Designing a small binder against FliW

Target, flagellar assembly protein FliW from Bacteria: MSISLTFAVPPFGLAAAPAFALSPVDGAEGLFTLVGDDARLFLLDAAVHLPSYAPELTDEQAAGLGLTNPADAMLLVVANPGASGTTVNLLAPIVVNARTAVGAQVILEEQDLPLRAELARV
Starting binder, a 67-residue minibinder: SRETIDFDLLSGEDSTAEIFKYKKGYMVAYRLDDYYVQLIAPKSYSKEQLEEYINKHIEDIKEFLNQ

A model of the two together, with the target as the first chain:
């Protein structure tokens, strides 16, 4: 069930590691944990939970991920589940090249997109 | 295109959060047990508003995680 990812630049807050485990959360469609050495993040699949969220990568960001085909990109957002709901980070999604399993957390500069969103529950 | 400011700007006795300043806002990364949390706040927040936002969400997330 887990997918092993490598990160050219580790996600903010996580230490560099040779591999990160991306695991689906049972009973929560489109919710994952990304597990590093001693800490983890919650991630949401944007295609499942935020279908209108369609950021564009710069040429440099895409090249850094080896993305030659847009269909190879998996778009995840960092989620912060809370008792009253879930907030998601829209400024800095995690993009995974599904062909190579290489990921990066990218900063979306100067796009007319919200910085965050509030979701009721995941 | 972005600036990174270390946590000492939040002040406080035991700070486990890092603040990253971008042109559009702040990203706050901090650790609760074995989870990292990433909050985003608009650049228009004052230091006091940012601290209030972080503390409110820390409490809500701790309640979710049984802490």
């Amino acid at each position: 069930m887990s997918i092993s990812l490598t990160f050219a630049v580790p996600p903010f807050g996580l230490a560099a590691a040779p591999a990160f485990a991306l695991s689906p959360v049972d009973g929560a469609e489109g919710l994952f944990t990304l597990v590093g050495d001693d800490a983890r993040l919650f991630l949401l699949d944007a295609a499942v939970h935020l279908p209108s969220y369609a950021p564009e990568l710069t040429d440099e960001q895409a090249a850094g991920l080896g993305l030659t085909n847009p269909a190879d990109a998996m778009l995840l957002v960092v989620a912060n589940p809370g008792a009253s709901g879930t907030t998601v980070n829209l400024l800095a999604p995690i993009v995974v090249n599904a062909r190579t399993a290489v990921g990066a957390q990218v900063i979306l500069e100067e796009q007319d997109l919200p910085l965050r969103a509030e979701l009721a529950r995941v | 295109s972005r600036e990174t400011i270390d946590f000492d700007l939040l002040s406080g006795e035991d700070s486990t959060a890092e603040i990253f300043k971008y042109k559009k806002g702040y990203m706050v990364a901090y650790r609760l047990d074995d989870y990292y949390v990433q909050l985003i706040a608009p650049k228009s927040y004052s230091k006091e508003q940012l601290e209030e936002y972080i503390n409110k969400h820390i409490e809500d997330i701790k309640e979710f995680l049984n802490q």

FliW helps bacteria build their flagella. The site on it mixes several chemistries. Phe12, Leu14, Phe42, Leu91 and Leu115 offer greasy surface, Asp37, Asp38, Glu109 and Glu110 carry negative charge, Arg40 and Arg116 carry positive charge, and Asn80, Asn89 and Gln105 want hydrogen bonds. The loop from Gly82 to Ser84 exposes backbone. The binder answers with strands 2 to 4 and one face of its first helix. Nothing here was measured in a laboratory: the structures and the binding outcomes are all computational predictions. Each mutant is compared with the parent sequence, meaning the best design so far.

Q: Binder Ile40, on strand 4, sits against the target's Asn89, Leu91 and Leu115, while its backbone hydrogen-bonds to Arg116. What does the substitution Ile40→Val do?

A: The mutant is expected to be a stronger binder, and it becomes the parent sequence. Val40 keeps every one of those contacts, so the contacts do not explain the gain. They show only that a slightly smaller greasy side chain still covers this patch.

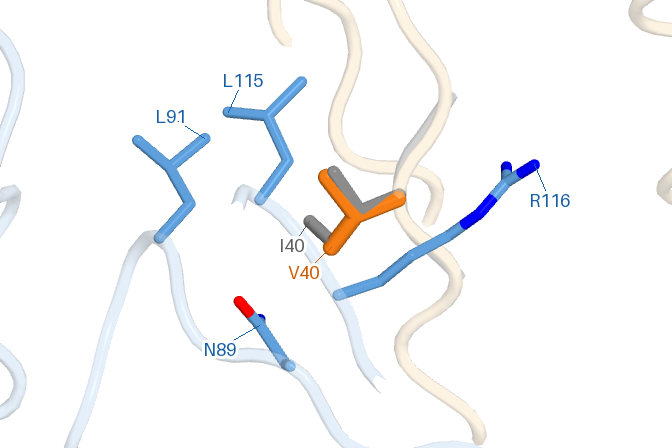
Ile40→Val on the binder, old side chain gray and new one orange, with the target's Asn89, Leu91, Leu115 and Arg116 in blue. Here and below, any dashes link polar atoms that lie close in one sampled model; the text counts only contacts that most of the models share.

Q: Tyr53, on the binder's helix, lies against the target's Arg116 and hydrogen-bonds to it. What follows from Tyr53→Ser?

A: This is expected to hurt, so the parent sequence stays. Ser53 only grazes Arg116, and the hydrogen bond is gone. Binder Lys23 also loses its contact with the target's Glu109. The likely reason is size: serine is too small to replace the tyrosine's contact.

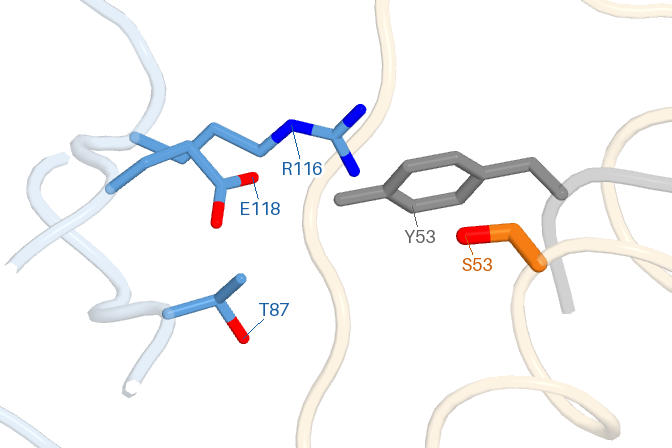
Tyr53→Ser on the binder, beside the target's Thr87, Arg116 and Glu118.

Q: Now four substitutions arrive together: Phe20→Tyr, Lys23→Phe, Ala41→Gly and Asp60→Ile. In the parent sequence, Phe20 rests on the target's Phe12, Lys23 forms a salt bridge with Glu110, Ala41 makes only slight contact, and Asp60 hydrogen-bonds to the loop at Ala83 and Ser84. How does the mutant fare?

A: Predicted binding is weaker, and the parent sequence is kept. Tyr20 stays on Phe12 and adds a hydrogen bond to the backbone of Gly13. Against that, Phe23 cannot form the salt bridge, and Ile60 touches the loop without hydrogen-bonding to it. Lost polar contacts probably matter, but the four changes cannot be separated.

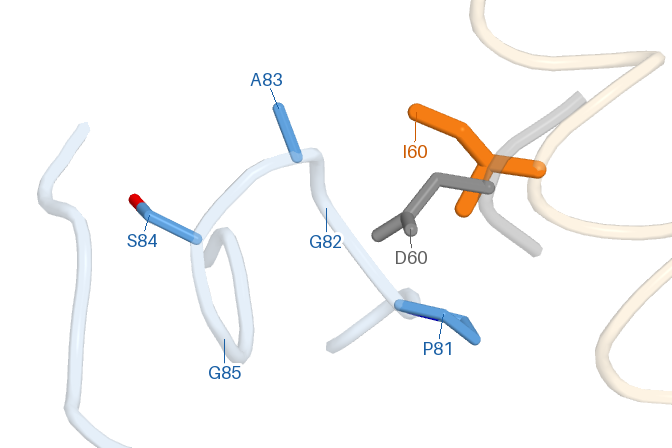
Asp60→Ile on the binder, facing the target's loop from Pro81 to Gly85.

Q: Binder Gln38, on strand 4, hydrogen-bonds through its side chain to the target's Asn89, Gln105 and the backbone of Phe12. Phe64 sits on Pro81 and Gly82, while Pro42 and Gln67 lie at the edges. What happens with Gln38→Ala, Pro42→Ala, Phe64→Tyr and Gln67→Asp together?

A: The mutant is expected to be a much weaker binder, and it is set aside. The prediction gives no trustworthy placement on the target, so there are no new contacts to read. Alanine cannot make glutamine's side-chain hydrogen bonds, which may contribute, but no single change can be blamed.

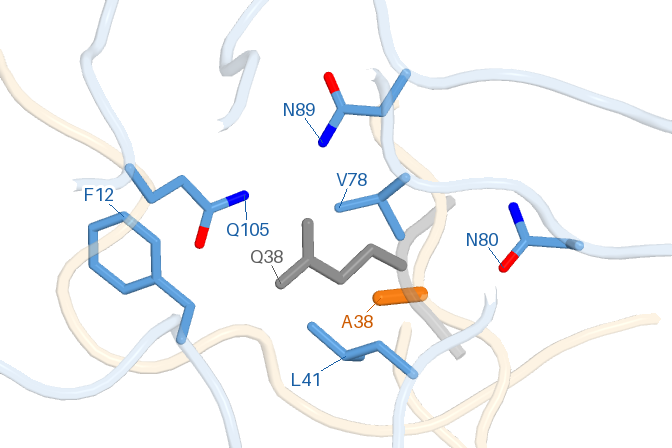
Gln38→Ala laid onto the earlier design's pose, with the target's Phe12, Leu41, Val78, Asn80, Asn89 and Gln105.

Q: Binder Lys23 and Lys24 lie near the target's Glu109 and Glu110, Met27 covers Phe12, and Ile61 touches Asn80. What if the substitutions are Lys23→Glu, Lys24→Asp, Met27→Tyr and Ile61→Leu?

A: Predicted binding is about the same, so the parent sequence is unchanged. Glu23 now places negative charge near Glu110, and Asp24 loses the lysine's hydrogen bonds to the target's backbone. Meanwhile Tyr27 reaches Ala92 and hydrogen-bonds to Gln105, and Leu61 meets Phe42 and Pro81. Gains and losses may offset each other, though the set cannot show which counts.

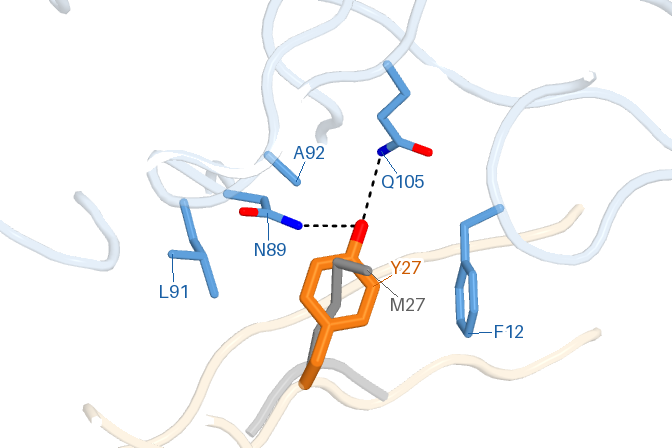
Met27→Tyr on the binder, with the target's Phe12, Asn89, Leu91, Ala92 and Gln105.

Q: Binder Arg31, on strand 3, forms a salt bridge with the target's Asp38 and hydrogen-bonds to its backbone. What does Arg31→Gln cost?

A: Almost nothing, by prediction: the mutant is expected to bind about as well, and the parent sequence stands. Gln31 merely skims Asp38 and Ala39. The salt bridge perhaps contributes little overall, as can happen when charges are exposed to water.

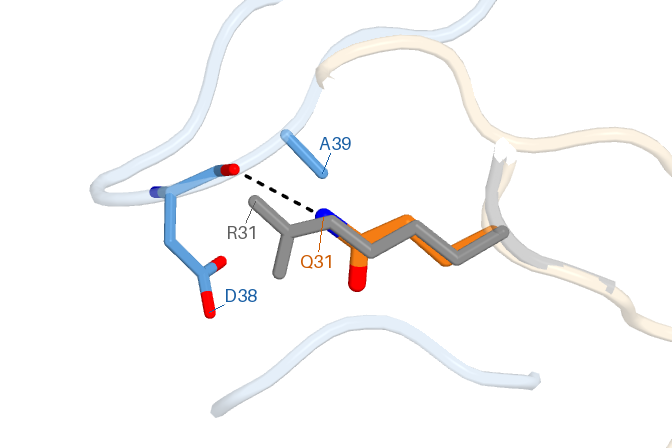
Arg31→Gln on the binder, near the target's Asp38 and Ala39.

Q: Asp8, on the binder's first strand, has no steady contact with the target. Can Asp8→Glu matter?

A: It is predicted to strengthen binding, and the mutant becomes the parent sequence. Glu8 does not touch the target either, and Lys23 even loses its contact with Glu109. The contacts offer no explanation; an effect within the binder itself is possible but not shown.

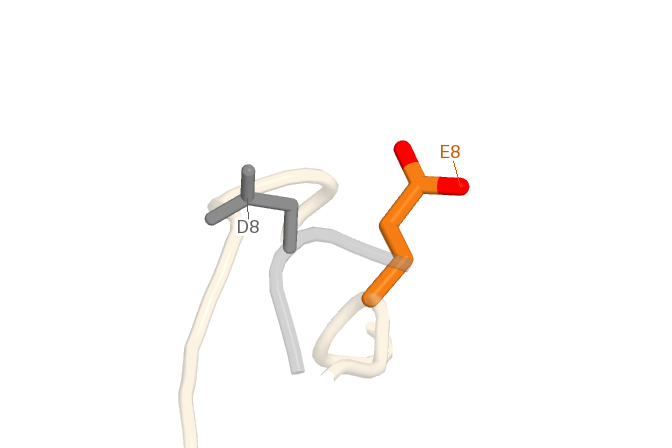
Asp8→Glu, with the old binder laid onto the new pose and no target residue close enough to be drawn.

Q: Binder Pro42, in a loop, lightly touches the target's Leu115 and Arg116. What does Pro42→Glu bring?

A: The mutant is expected to be a weaker binder, and the parent sequence carries on. Glu42 makes the same light contacts, while Tyr53 loses its hydrogen bond to Arg116. A charged side chain may suit greasy Leu115 poorly, although the nearby positive charge of Arg116 leaves that reading in doubt.

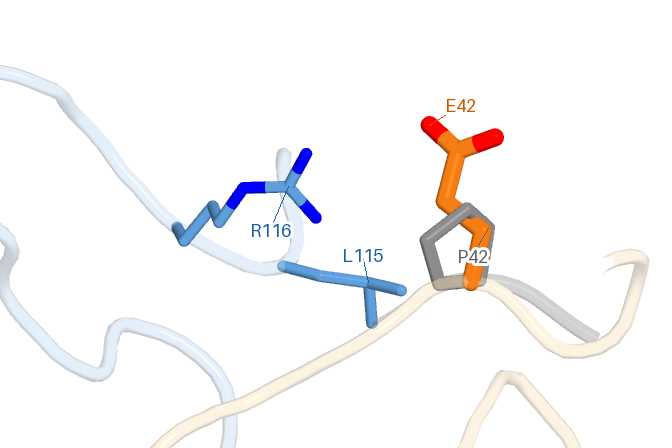
Pro42→Glu on the binder, beside the target's Leu115 and Arg116.

Q: Binder Val37, on strand 4, sits against the target's Asn80. How does Val37→Thr compare?

A: It is predicted to weaken binding, so valine stays in the parent sequence. Thr37 has only a slight touch on Asn80, even though Leu39 gains contact there and Lys23 regains Glu109. Threonine is close to valine in size, so its added polarity is the likelier cause.

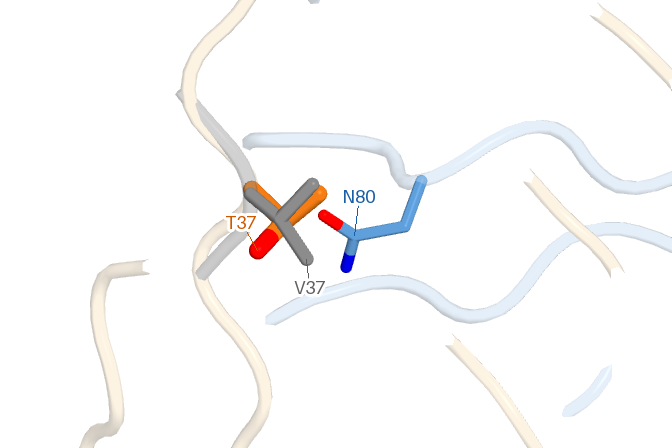
Val37→Thr on the binder, near the target's Asn80.

Q: Back to Tyr53 and its contact with the target's Arg116. What does Tyr53→Gln do?

A: Predicted binding holds level, and the parent sequence remains. Gln53 loses the hydrogen bond and most of the contact, much as serine does at this position, yet without serine's penalty. New contacts elsewhere, such as Pro42 on the target's Leu115, may compensate, but the contacts do not settle the difference.

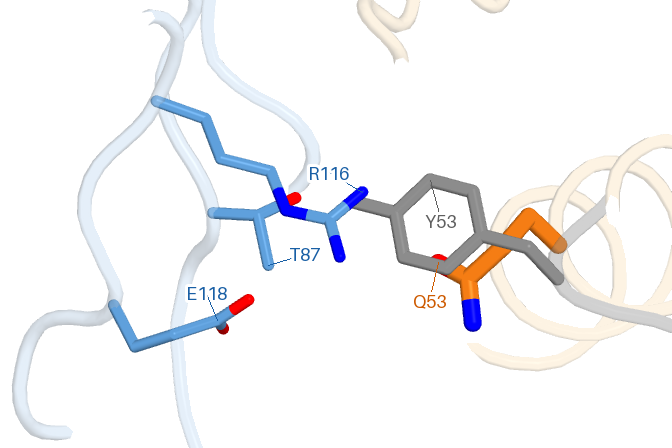
Tyr53→Gln on the binder, beside the target's Thr87, Arg116 and Glu118.

Q: Binder Asp60 holds the target's loop by hydrogen bonds to Ala83 and Ser84. Does Asp60→Glu disturb that?

A: Hardly: the mutant is expected to match the parent sequence, which is retained. Glu60 loses close contact with Gly82, Ala83 and Ser84 but keeps all the hydrogen bonds. The shared negative, acidic group plausibly explains the tolerance.

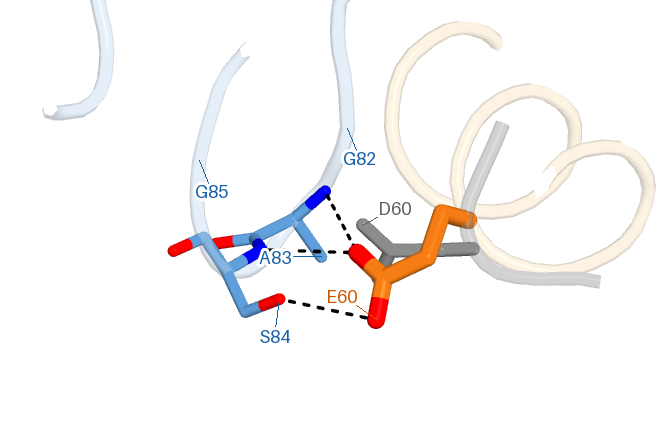
Asp60→Glu on the binder, facing the target's Gly82, Ala83, Ser84 and Gly85.

Q: Gln38 returns, this time alone. What does Gln38→His do to its hydrogen bonds with the target?

A: This substitution is expected to hurt, and glutamine stays. His38 loses the side-chain hydrogen bonds to Asn89, Gln105 and the backbone of Phe12. It still covers Val78, gains contact with Phe12 and Leu41, and keeps its own backbone's bond to Asn80. The extra contact apparently does not repay the lost hydrogen bonds.

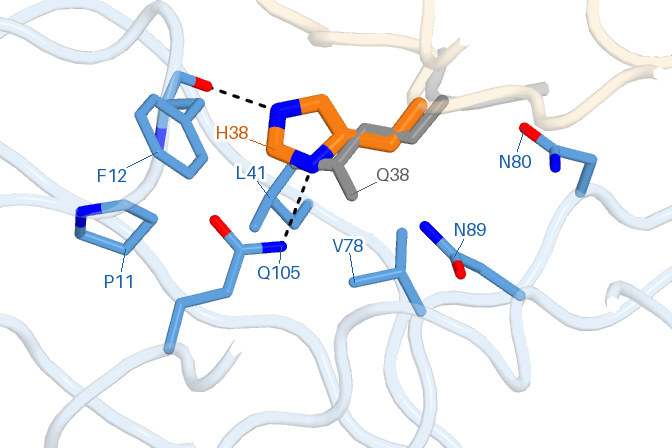
Gln38→His on the binder, among the target's Pro11, Phe12, Leu41, Val78, Asn80, Asn89 and Gln105.

Q: Glu63, on the binder's helix, rests against the target's Ala83. What does the shorter side chain of Glu63→Asp change?

A: Very little: predicted binding is about equal, and the parent sequence is unaltered. Asp63 hardly reaches Ala83. The lost contact is small and the charge is the same, which may be why nothing shifts.

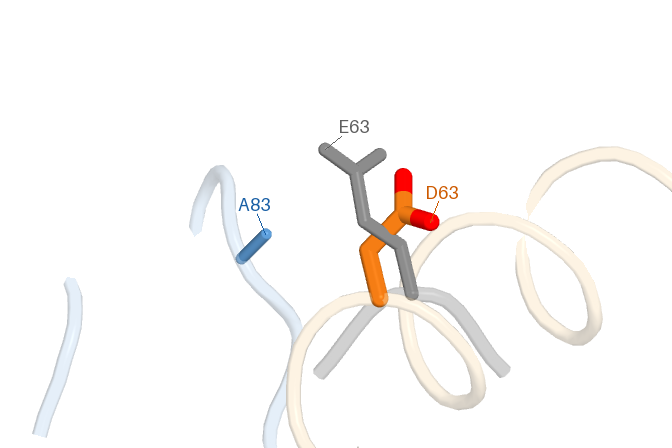
Glu63→Asp on the binder, near the target's Ala83.

Q: Binder Leu39, on strand 4, lightly touches the target's Asn80 and Thr87. What does Leu39→Ile do?

A: The mutant is predicted to bind about as well, so the parent sequence is not replaced. Ile39 keeps a slight touch on Asn80 only. Contacts elsewhere shift both ways, and the two side chains are alike in size and greasiness.

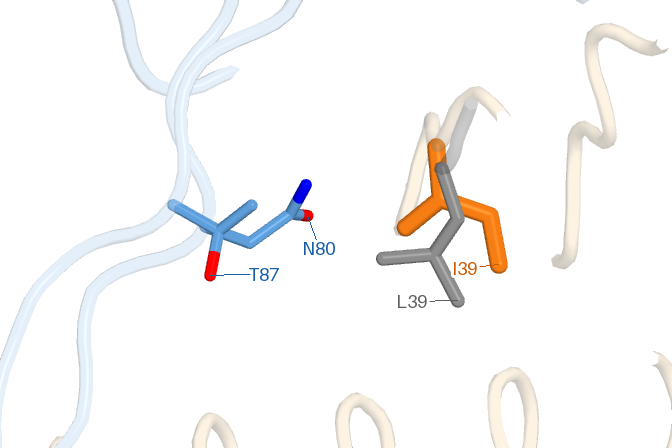
Leu39→Ile on the binder, beside the target's Asn80 and Thr87.

Q: Four more substitutions come as a set: Phe20→Leu, Leu39→Tyr, Asp60→Ser and Leu65→Ser. Phe20 covers the target's Phe12, Asp60 holds the loop, and Leu65 lightly touches Phe42. What is the result?

A: Predicted binding is far weaker, and the parent sequence survives. Leu20 still covers Phe12, and Ser60 keeps hydrogen bonds to Ala83 and Ser84 but loses its close contact with the loop. Ser65 no longer meets the target. Lost greasy and close contact may contribute, yet the blame cannot be divided.

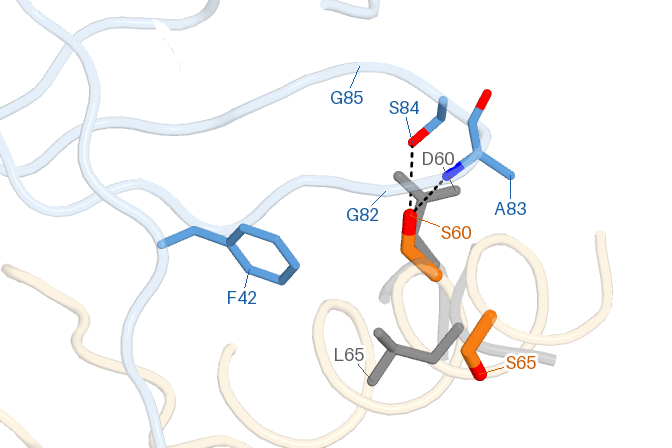
Asp60→Ser and Leu65→Ser on the binder, with the target's Phe42, Gly82, Ala83, Ser84 and Gly85.

Q: Binder Tyr35, on strand 4, lies over the target's Arg40 and Phe42. What does the much smaller side chain of Tyr35→Val do?

A: It is expected to help, and the mutant becomes the parent sequence. Val35 still covers Arg40 and Phe42. Nearby, Arg31 gains a salt bridge with the target's Asp37, and Tyr36 gains a hydrogen bond to it, while Asp34 loses its salt bridge with Arg40. The new contacts at Asp37 may account for the gain.

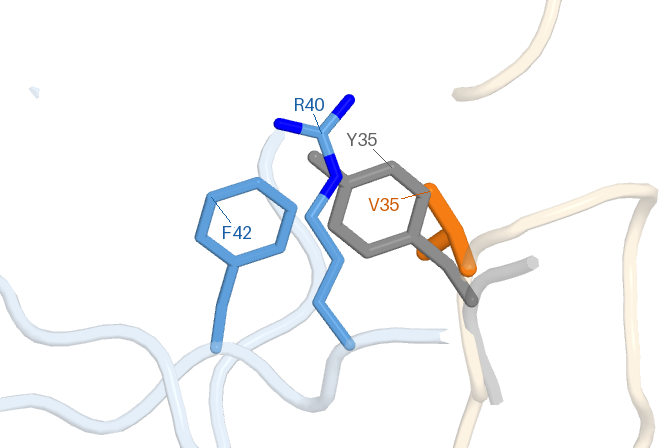
Tyr35→Val on the binder, over the target's Arg40 and Phe42.

Q: Next, Met27→Leu, Ala29→Thr, Val40→Ala and Phe64→Tyr are made together. Met27 covers the target's Phe12 and Ala92, Ala29 lightly touches Phe12 and Gly13, Val40 covers Asn89, Leu91 and Leu115, and Phe64 sits on Pro81 and Gly82. Where does this lead?

A: The mutant is expected to be a stronger binder and is the new parent sequence. Leu27 keeps its contacts, Thr29 gains fuller contact with Phe12 and Gly13, and Tyr64 adds a hydrogen bond to the backbone of Val122. Ala40 keeps only Leu115. The added contacts may outweigh that loss, but credit belongs to the set.

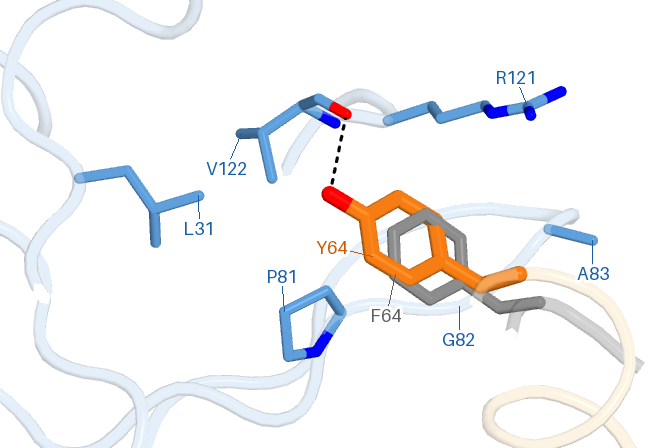
Phe64→Tyr on the binder, with the target's Leu31, Pro81, Gly82, Ala83, Arg121 and Val122.

Q: Arg31 now forms salt bridges with both Asp37 and Asp38 of the target. What does Arg31→Lys do?

A: Predicted binding barely moves, and arginine stays in the parent sequence. Lys31 keeps the salt bridge with Asp38 and loses the one with Asp37. Keeping the positive charge may be enough, although the neutral glutamine was also tolerated here, in an earlier parent sequence.

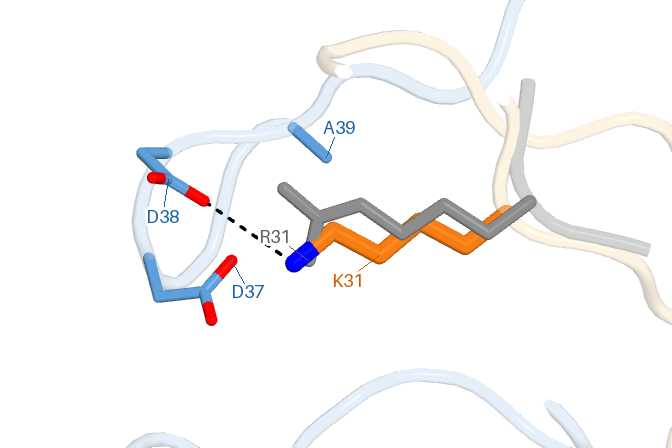
Arg31→Lys on the binder, near the target's Asp37, Asp38 and Ala39.

The best design overall is therefore the parent sequence carrying Glu8, Leu27, Thr29, Val35, Ala40 and Tyr64. It is expected to be a far stronger binder than the starting design.

Final binder: SRETIDFELLSGEDSTAEIFKYKKGYLVTYRLDDVYVQLAAPKSYSKEQLEEYINKHIEDIKEYLNQ

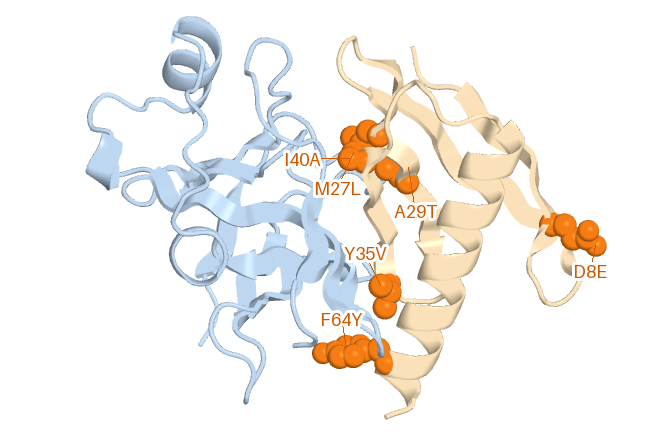
The whole final complex, target pale blue and binder pale orange, with side chains that differ from the start as orange spheres.

What, then, does this target want from a binder? The predictions most clearly favor glutamine at position 38, where its side chain hydrogen-bonds to the target's Phe12 backbone, Asn89 and Gln105; histidine there weakens predicted binding. Position 60 favors an acidic side chain for the loop at Ala83 and Ser84: aspartate and glutamate come out level, while isoleucine and serine appear only in losing sets. Position 53 favors tyrosine against Arg116, tolerates glutamine and suffers with serine.

Along strand 4, valine suits position 37 better than threonine and position 35 better than tyrosine. Position 40 accepts small greasy side chains, with valine ahead of isoleucine and alanine part of a winning set. Near Phe12, the final design pairs Phe20 with Leu27 and Thr29, though their separate worth is untested. Tyr64 appears in both a losing and a winning set, so its value remains open.

Salt bridges deserve caution: changes at Arg31 make little difference, and reversing the charges at Lys23 and Lys24 was tried only within a set that broke even. The predictions advise against glutamate at position 42 and against giving up Gln38's hydrogen bonds for bulk. Finally, Glu8 is a reminder that a substitution can help by prediction without touching the target at all.